The binder covers a mostly helical, arginine-rich surface of a DUF6214 family protein from an unclassified Streptomyces. Among the charged side chains of this surface lie a tyrosine and several nonpolar residues.

The target sequence, which may be one domain of the protein, is: PGTGAHRERPDRPRGPQEHGLVAGAYRAAQERGTDPVLAVMDETGYSRRGALRLIGRTRDAGLLPARHVRR

The starting design is a minibinder of 85 residues: SVLFRRLLRALEGGLESFYEFVRRRFRLSDERFRELREIVEELVREGEVIDYLEDFFVYTLKMSEEDAEDAVEALGEWLRRRRAQ

Co-folded model of the target and the binder:
């Protein structure tokens, strides 16, 4: 578990579990009509740019739908 | 749409024309303007539209969803034209 081989573990999950949390925060904000980018920033502690990139990666992972369908 | 064509024409005049148009049209603060430039630089490096771009336009730059879609499409078309050269 928390070995001396690495520094402090983050308070929040990383990797695939993080994408699930991001998707949840994003969708909940959409349902409430609030800013989903701010919601992801609040959930993760990332900067705006970091949150935006994480949202993009979450879409790439298939946990958020594309914003619009390309024809 | 009118916005798509105006944005694409601005892009064809060079990135500075595009930045100035968006700054004026959407009344960007200095901070938002810097962020726009950074993101477009990333688009140029990637050579294609990035997945979070519409979120940035809608929620950070406060564009309507319709305007944001037009902006994404204009950047996409411009990038495709660059690749064709």
């Amino acid at each position: 578990p928390g070995t001396g081989a690495h520094r402090e573990r983050p308070d929040r999950p990383r990797g695939p579990q993080e994408h699930g949390l991001v998707a949840g925060a994003y969708r909940a904000a959409q349902e409430r009509g609030t800013d989903p980018v701010l919601a992801v920033m609040d959930e993760t502690g990332y900067s705006r740019r970091g949150a935006l990139r994480l949202i993009g990666r979450t879409r790439d992972a298939g946990l958020l739908p594309a914003r619009h369908v390309r024809r | 749409s009118v916005l798509f064509r105006r944005l694409l024409r601005a892009l064809e005049g060079g990135l500075e024309s595009f930045y100035e148009f968006v700054r004026r049209r959407f009344r960007l603060s200095d901070e938002r303007f810097r962020e726009l430039r950074e993101i477009v630089e990333e688009l140029v490096r990637e050579g294609e539209v990035i997945d979070y771009l519409e979120d940035f336009f809608v929620y950070t730059l406060k564009m309507s969803e319709e305007d944001a879609e037009d902006a994404v499409e204009a950047l996409g078309e411009w990038l495709r034209r660059r690749r064709a050269q």

The binder meets the target through its third, fourth and fifth helices and the loop between the third and fourth. Each variant is made from the best design so far, called the baseline, and is compared with it. Every structure described here, and every gain, loss or tie, is a computed estimate rather than a measurement.

The first change, D51Y, replaces a loop aspartate that rests against the target's Arg59, near the like charge of its Asp60. Due to this change, the predicted interaction is undermined. The tyrosine lies against target Gly56 instead, which suggests that relieving the repulsion does not make up for leaving Arg59.

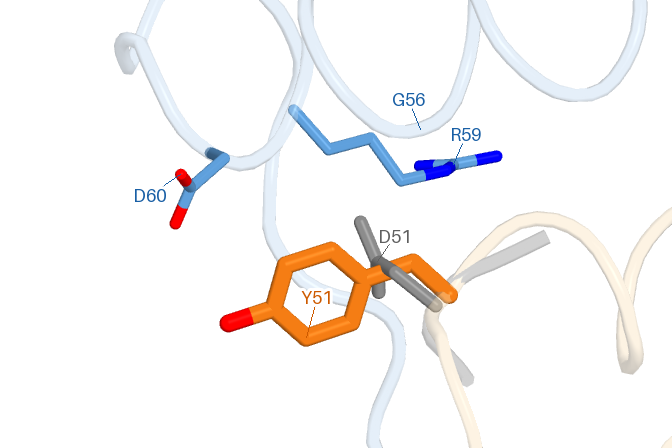
D51Y near target Gly56, Arg59 and Asp60, with the old side chain in gray, the new one in orange and target residues in blue. The close-ups each come from a single predicted structure, whose polar contacts are dashed; only those that persist from model to model count as bonds in the text.

In the binder's fourth helix, Asp55 touches and hydrogen-bonds to target Tyr26 and forms salt bridges with target Arg59 and Arg67. Carrying D55Q, the modelled complex appears far less stable than the baseline. No reliable binding arrangement emerges, possibly because a neutral amide cannot replace a carboxylate held between arginines.

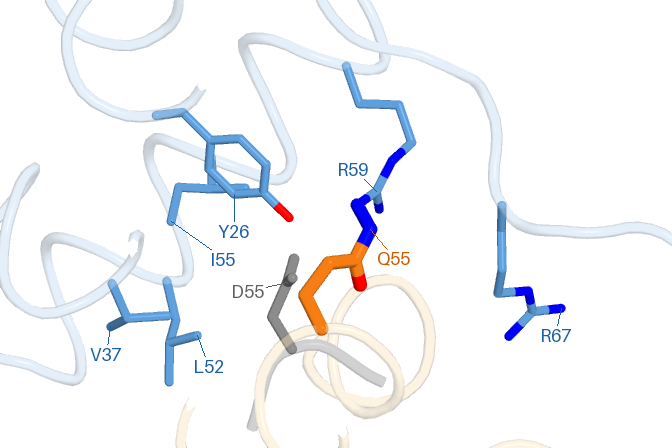
D55Q among target Tyr26, Arg59 and Arg67.

Y52S removes an aromatic ring from the binder's loop, where it leans on target Leu52 and Arg53. For this variant, predicted affinity rises, and it becomes the baseline. The serine hydrogen-bonds to the backbone of target Leu52 and touches both that residue and Ile55, while binder Phe56 gains contact with target Arg48. A small polar side chain probably lets the loop settle more snugly against the target helix.

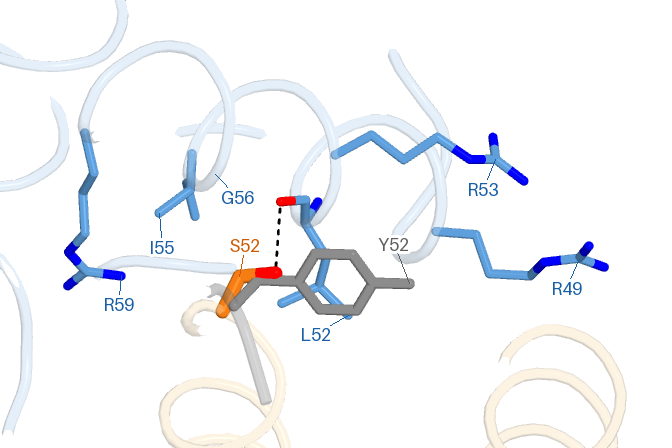
Y52S beside target Leu52, Arg53 and Ile55.

Glu35, in the binder's third helix, lies along target Arg48 and pairs with its charge. Introduced into the baseline, E35D produces a loss in predicted binding. Aspartate keeps both kinds of contact, and binder Ile39 gains contact with target Leu52, so the contacts alone do not explain the loss. The shorter side chain may reach the arginine less comfortably.

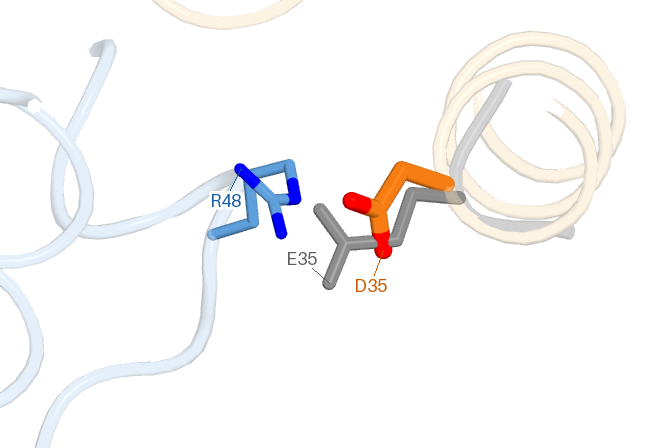
E35D at target Arg48, with the old binder superimposed on the new pose.

The next variant combines E38S, D51E and E54I. In the baseline, binder Glu38 pairs with target Arg49, Asp51 now only grazes target Arg59 and Arg67, and Glu54 lies against target Arg67 in a salt bridge. Following these changes, the binder is expected to bind less tightly. Ser38 makes no lasting contact, Ile54 scarcely reaches Arg67, and binder Glu42 loses its bridge to target Arg53. Glu51 touches and hydrogen-bonds to target His68 but sits near the like charge of Asp60. The lost charge pairs are a plausible cause, though no single change can be blamed.

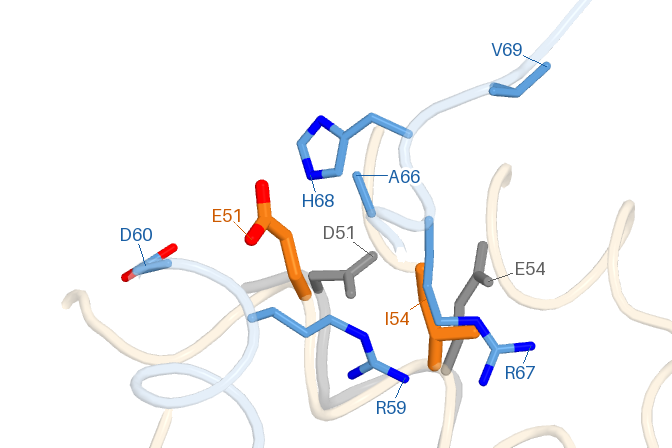
D51E and E54I near target Asp60, Arg67 and His68.

E38Q, E54D and D55E together make conservative replacements in the binder's partners for target Arg49, for Arg67, and for the cluster of Tyr26, Arg59 and Arg67, respectively. Due to these changes, the computed interaction is severely undermined. Gln38 lets go of Arg49, and binder Glu42 loses target Arg53. Yet Asp54 and Glu55 keep their salt bridges, and new polar contacts form elsewhere, so the size of the loss is not evident from the contacts. Altered side-chain lengths may strain the network around Arg67.

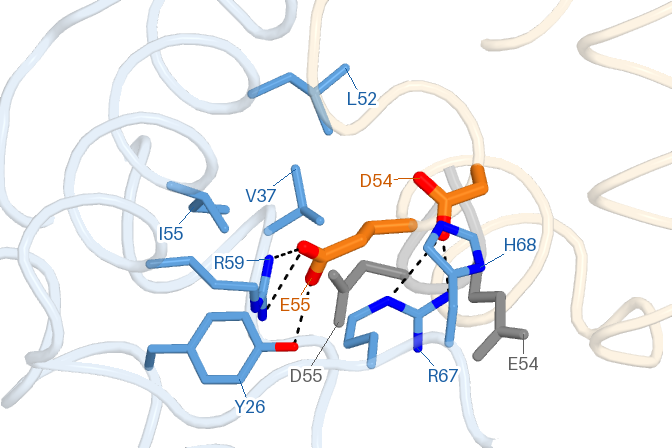
D55E and E54D facing target Tyr26, Arg59 and Arg67.

From the fifth helix, binder Glu65 also forms a salt bridge with target Arg67. Carrying E65D, the modelled complex appears about as stable as the baseline, and the change is not kept. Aspartate preserves the bridge, so this position seems to tolerate a shorter acid.

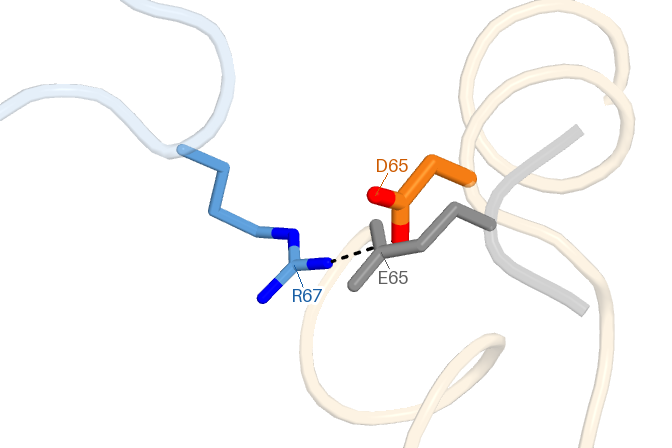
E65D beside target Arg67.

E35L puts a nonpolar side chain in place of the glutamate that lies along target Arg48 and pairs with it. For this variant, predicted affinity stays roughly level, and the baseline stands. Leucine still rests on Arg48, although the salt bridge is gone, as are the hydrogen bond from binder Thr60 to that arginine and the bridge from binder Glu42 to target Arg53. Arginine has a long hydrocarbon stem, and nonpolar contact with it can apparently stand in for charge pairing here.

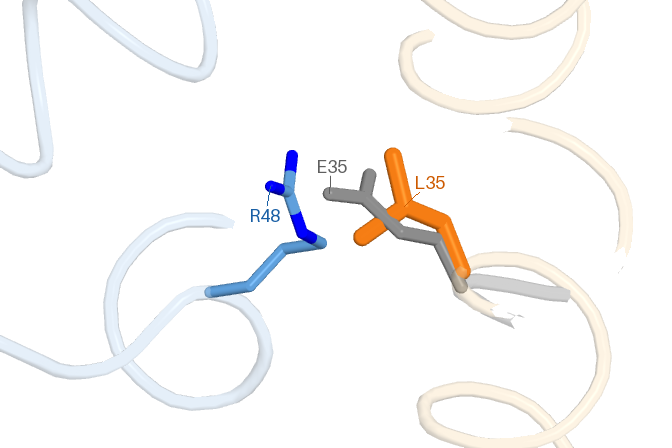
E35L at target Arg48, with the old binder overlaid on the new pose.

E38N exchanges the acid paired with target Arg49 for a shorter, neutral amide. Introduced into the baseline, it produces essentially no net change in computed binding and is not adopted. Asn38 has no stable partner, and binder Glu42 loses its salt bridges. However, binder Glu48 and Ile50 now engage target Arg53, and binder Asp55 settles against target Arg67. These gains may offset the losses.

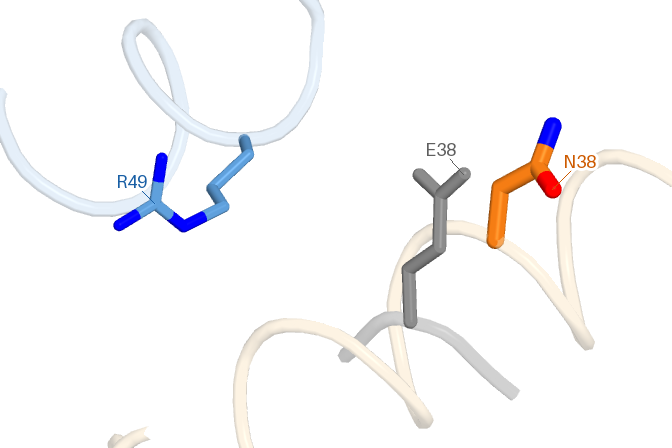
E38N near target Arg49.

Tyr59, in the binder's fourth helix, lies against target Pro36 and Val37. Following Y59M, the binder is expected to bind far less tightly. Methionine touches target Asp35 and Pro36 but no longer Val37. A flexible, narrow side chain probably covers this patch less well than a broad aromatic ring, which is often a good partner for proline.

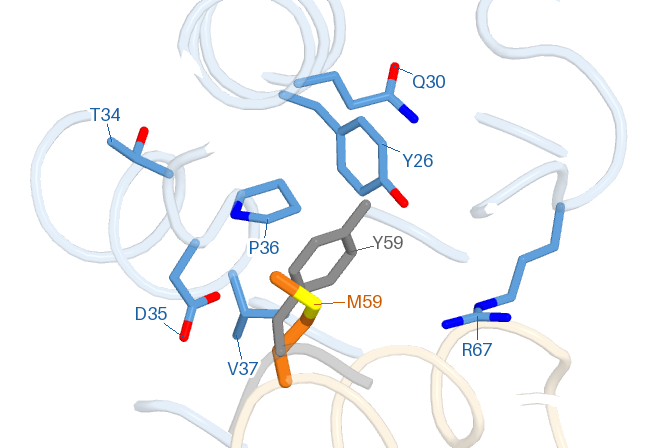
Y59M against target Asp35, Pro36 and Val37.

E65M removes the charge with which binder Glu65 pairs with target Arg67. Due to this change, the predicted interaction is weakened. Methionine only brushes the arginine. Since aspartate is tolerated here, the negative charge seems to matter more than the length of the side chain.

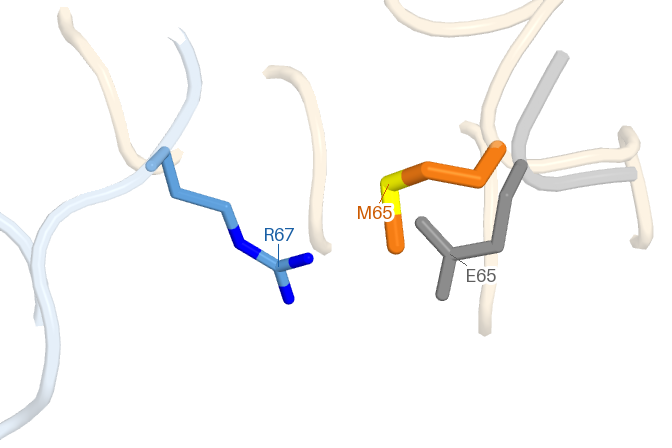
E65M beside target Arg67.

D55K reverses the charge of the aspartate that links target Tyr26, Arg59 and Arg67. Carrying it, the modelled complex appears much less stable than the baseline. The binder cannot be placed on the target with any certainty. Lysine presumably forfeits the salt bridges and is repelled by the arginines as well.

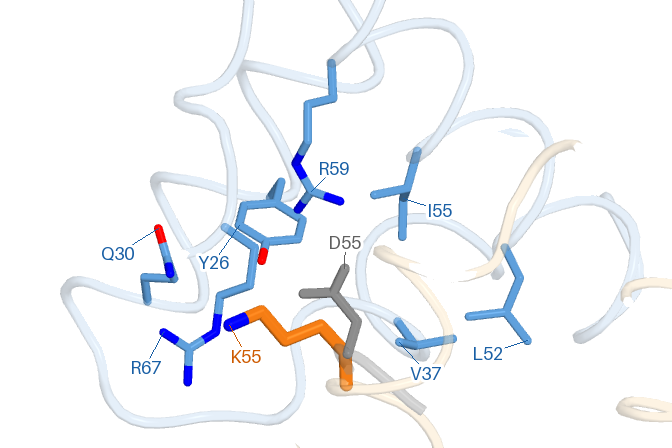
D55K among target Tyr26, Arg59 and Arg67.

Another variant joins E38R, E65P and E73Q. Binder Glu38 and Glu65 pair with target Arg49 and Arg67, respectively, while binder Glu73 has no regular partner on the target. For this variant, predicted affinity falls sharply. None of the new residues holds a contact, and binder Glu42 loses target Arg53, although neighbouring binder residues gain contacts with target Arg49 and Leu52. Charge repulsion at position 38 and a proline's effect on the fifth helix could both add to the cost of the lost bridges, but their shares cannot be separated.

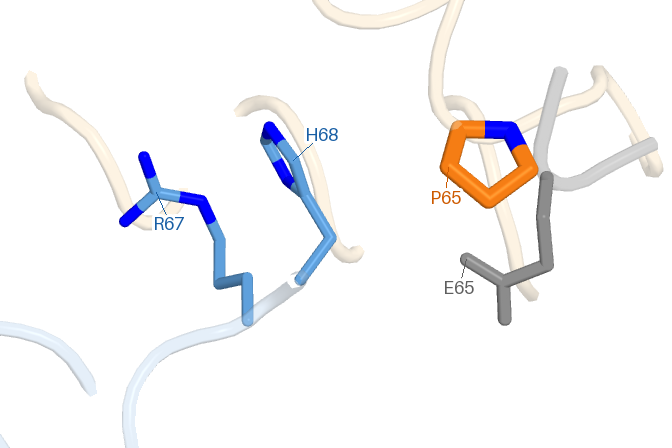
E65P near target Arg67 and His68.

Binder Glu54 lies against target Arg67 and pairs with its charge. Introduced into the baseline, E54R produces a loss in predicted binding. The new arginine rests on target His68 instead. It probably turns away from the like charge of Arg67, and its new contact seems a poor exchange for the salt bridge.

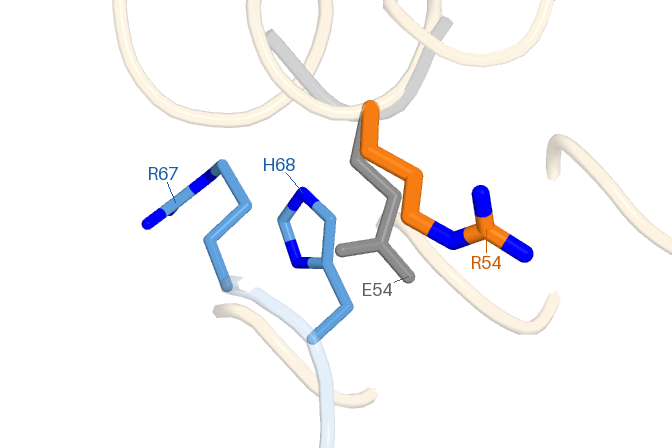
E54R beside target Arg67 and His68.

D55W places a large aromatic ring where the binder's aspartate meets target Tyr26, Arg59 and Arg67. Following this change, the binder is expected to bind much less tightly. No dependable model of the complex results. Bulk may contribute, but glutamine, lysine and tryptophan all lack the carboxylate, and its loss is the simplest shared explanation.

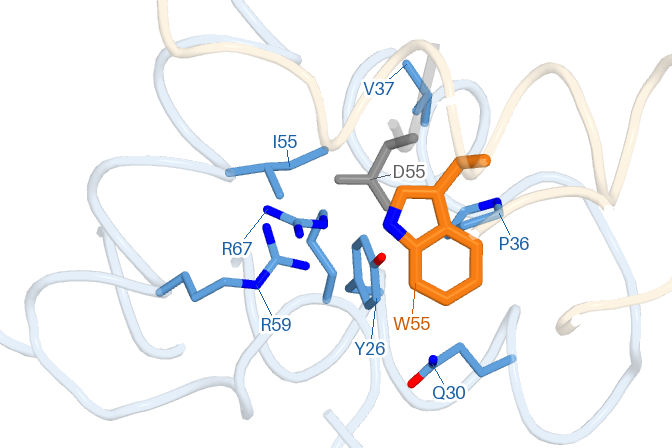
D55W among target Tyr26, Arg59 and Arg67.

V49L, T60S and E69R come together in the next variant. In the binder, Val49 of the loop has no persistent target contact, Thr60 touches and hydrogen-bonds to target Arg48, and Glu69 just grazes target His68. Due to these changes, the predicted interaction is reinforced, and all three join Y52S in the baseline. Leu49 still lacks a lasting contact, Ser60 does what threonine did, and Arg69 remains at the fringe of His68. The contacts do not account for the gain, and no one change can claim it.

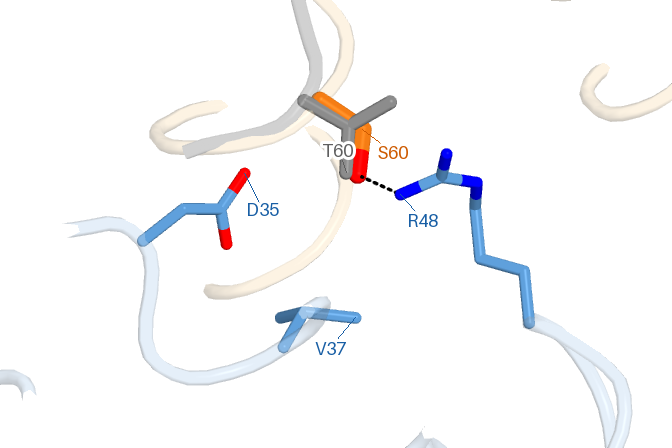
T60S near target Asp35, Val37 and Arg48.

I39V trims a methyl group from a third-helix residue that rests on target Arg49. Carrying it, the modelled complex appears more stable than the baseline, so the change is kept. Valine still touches Arg49, and binder Glu38 now lies against that arginine too. In the binder's loop, Glu48 gains a salt bridge with target Arg57, and Leu49 reaches target Leu52. The smaller side chain may allow helix and loop to sit closer to the target.

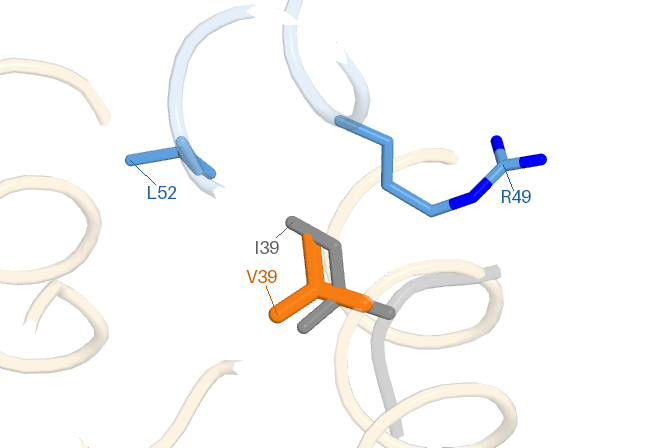
I39V beside target Arg49 and Leu52.

In this baseline, binder Glu35 still forms a salt bridge with target Arg48. For the E35A variant, predicted affinity falls steeply. Alanine hardly reaches Arg48, and binder Glu38 and Val39 no longer lie against target Arg49, although binder Ser52 adds a hydrogen bond to the backbone of target Gly56. Together with the aspartate and leucine results on the earlier baseline, this suggests that position 35 needs enough size and reach to engage Arg48, with or without a charge.

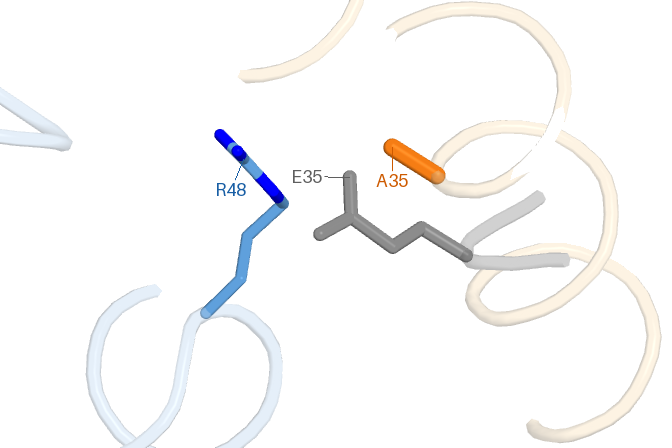
E35A at target Arg48.

Binder Glu42, also in the third helix, bridges target Arg49 and Arg53. Following E42K, the binder is expected to bind less tightly. Lysine finds no stable partner, binder Glu38 and Val39 lose their close fit against Arg49, and binder Glu48 parts from target Arg57. A positive charge facing these arginines probably loosens the surrounding interface.

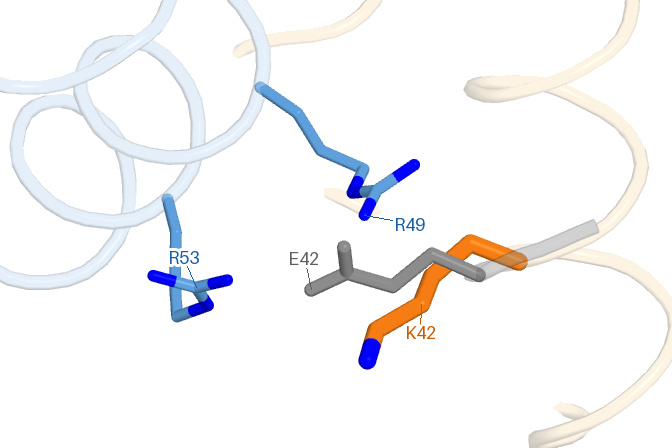
E42K near target Arg49 and Arg53.

The best design overall carries I39V, V49L, Y52S, T60S and E69R. It is predicted to bind far better than the starting design, and its interface is modelled with confidence.

Its sequence is: SVLFRRLLRALEGGLESFYEFVRRRFRLSDERFRELREVVEELVREGELIDSLEDFFVYSLKMSEEDARDAVEALGEWLRRRRAQ

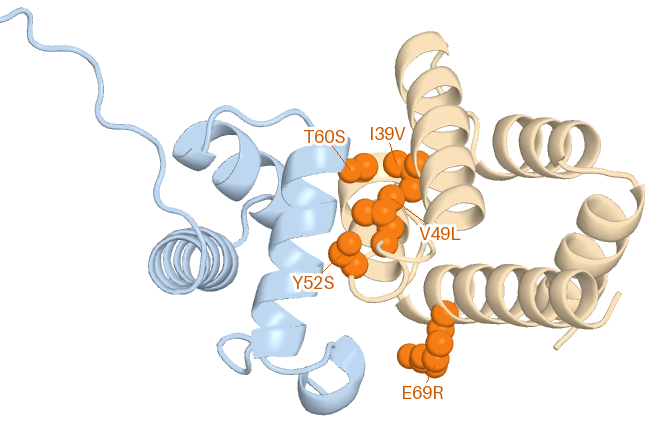
The whole final complex, with the target in pale blue, the binder in pale orange and side chains that differ from the start as orange spheres.

The predictions favor a binder that meets this target's arginines with well-placed acids. Asp55 appears central, linking target Tyr26, Arg59 and Arg67. It is supported at Arg67 by binder Glu54 and by either acid at position 65, while binder Glu42 serves target Arg49 and Arg53. Not every salt bridge is needed: binder position 38 accepts asparagine, and position 35 accepts leucine as well as glutamate against target Arg48.

The preferred size of side chain depends on the site. The predictions favor the broad ring of binder Tyr59 over target Pro36 and Val37, but a small serine at position 52 to reach the target's backbone, and valine over isoleucine at position 39 against target Arg49. Binder Leu49, Ser60 and Arg69 are supported only as a group; in the final model they touch target Leu52 and Arg53, Arg48, and His68, respectively. The predictions argue against removing the charge at binder position 55 or 65, placing a positive charge at 42 or 54, shortening the side chain at 35, putting tyrosine at 51, or trading the ring at 59 for methionine.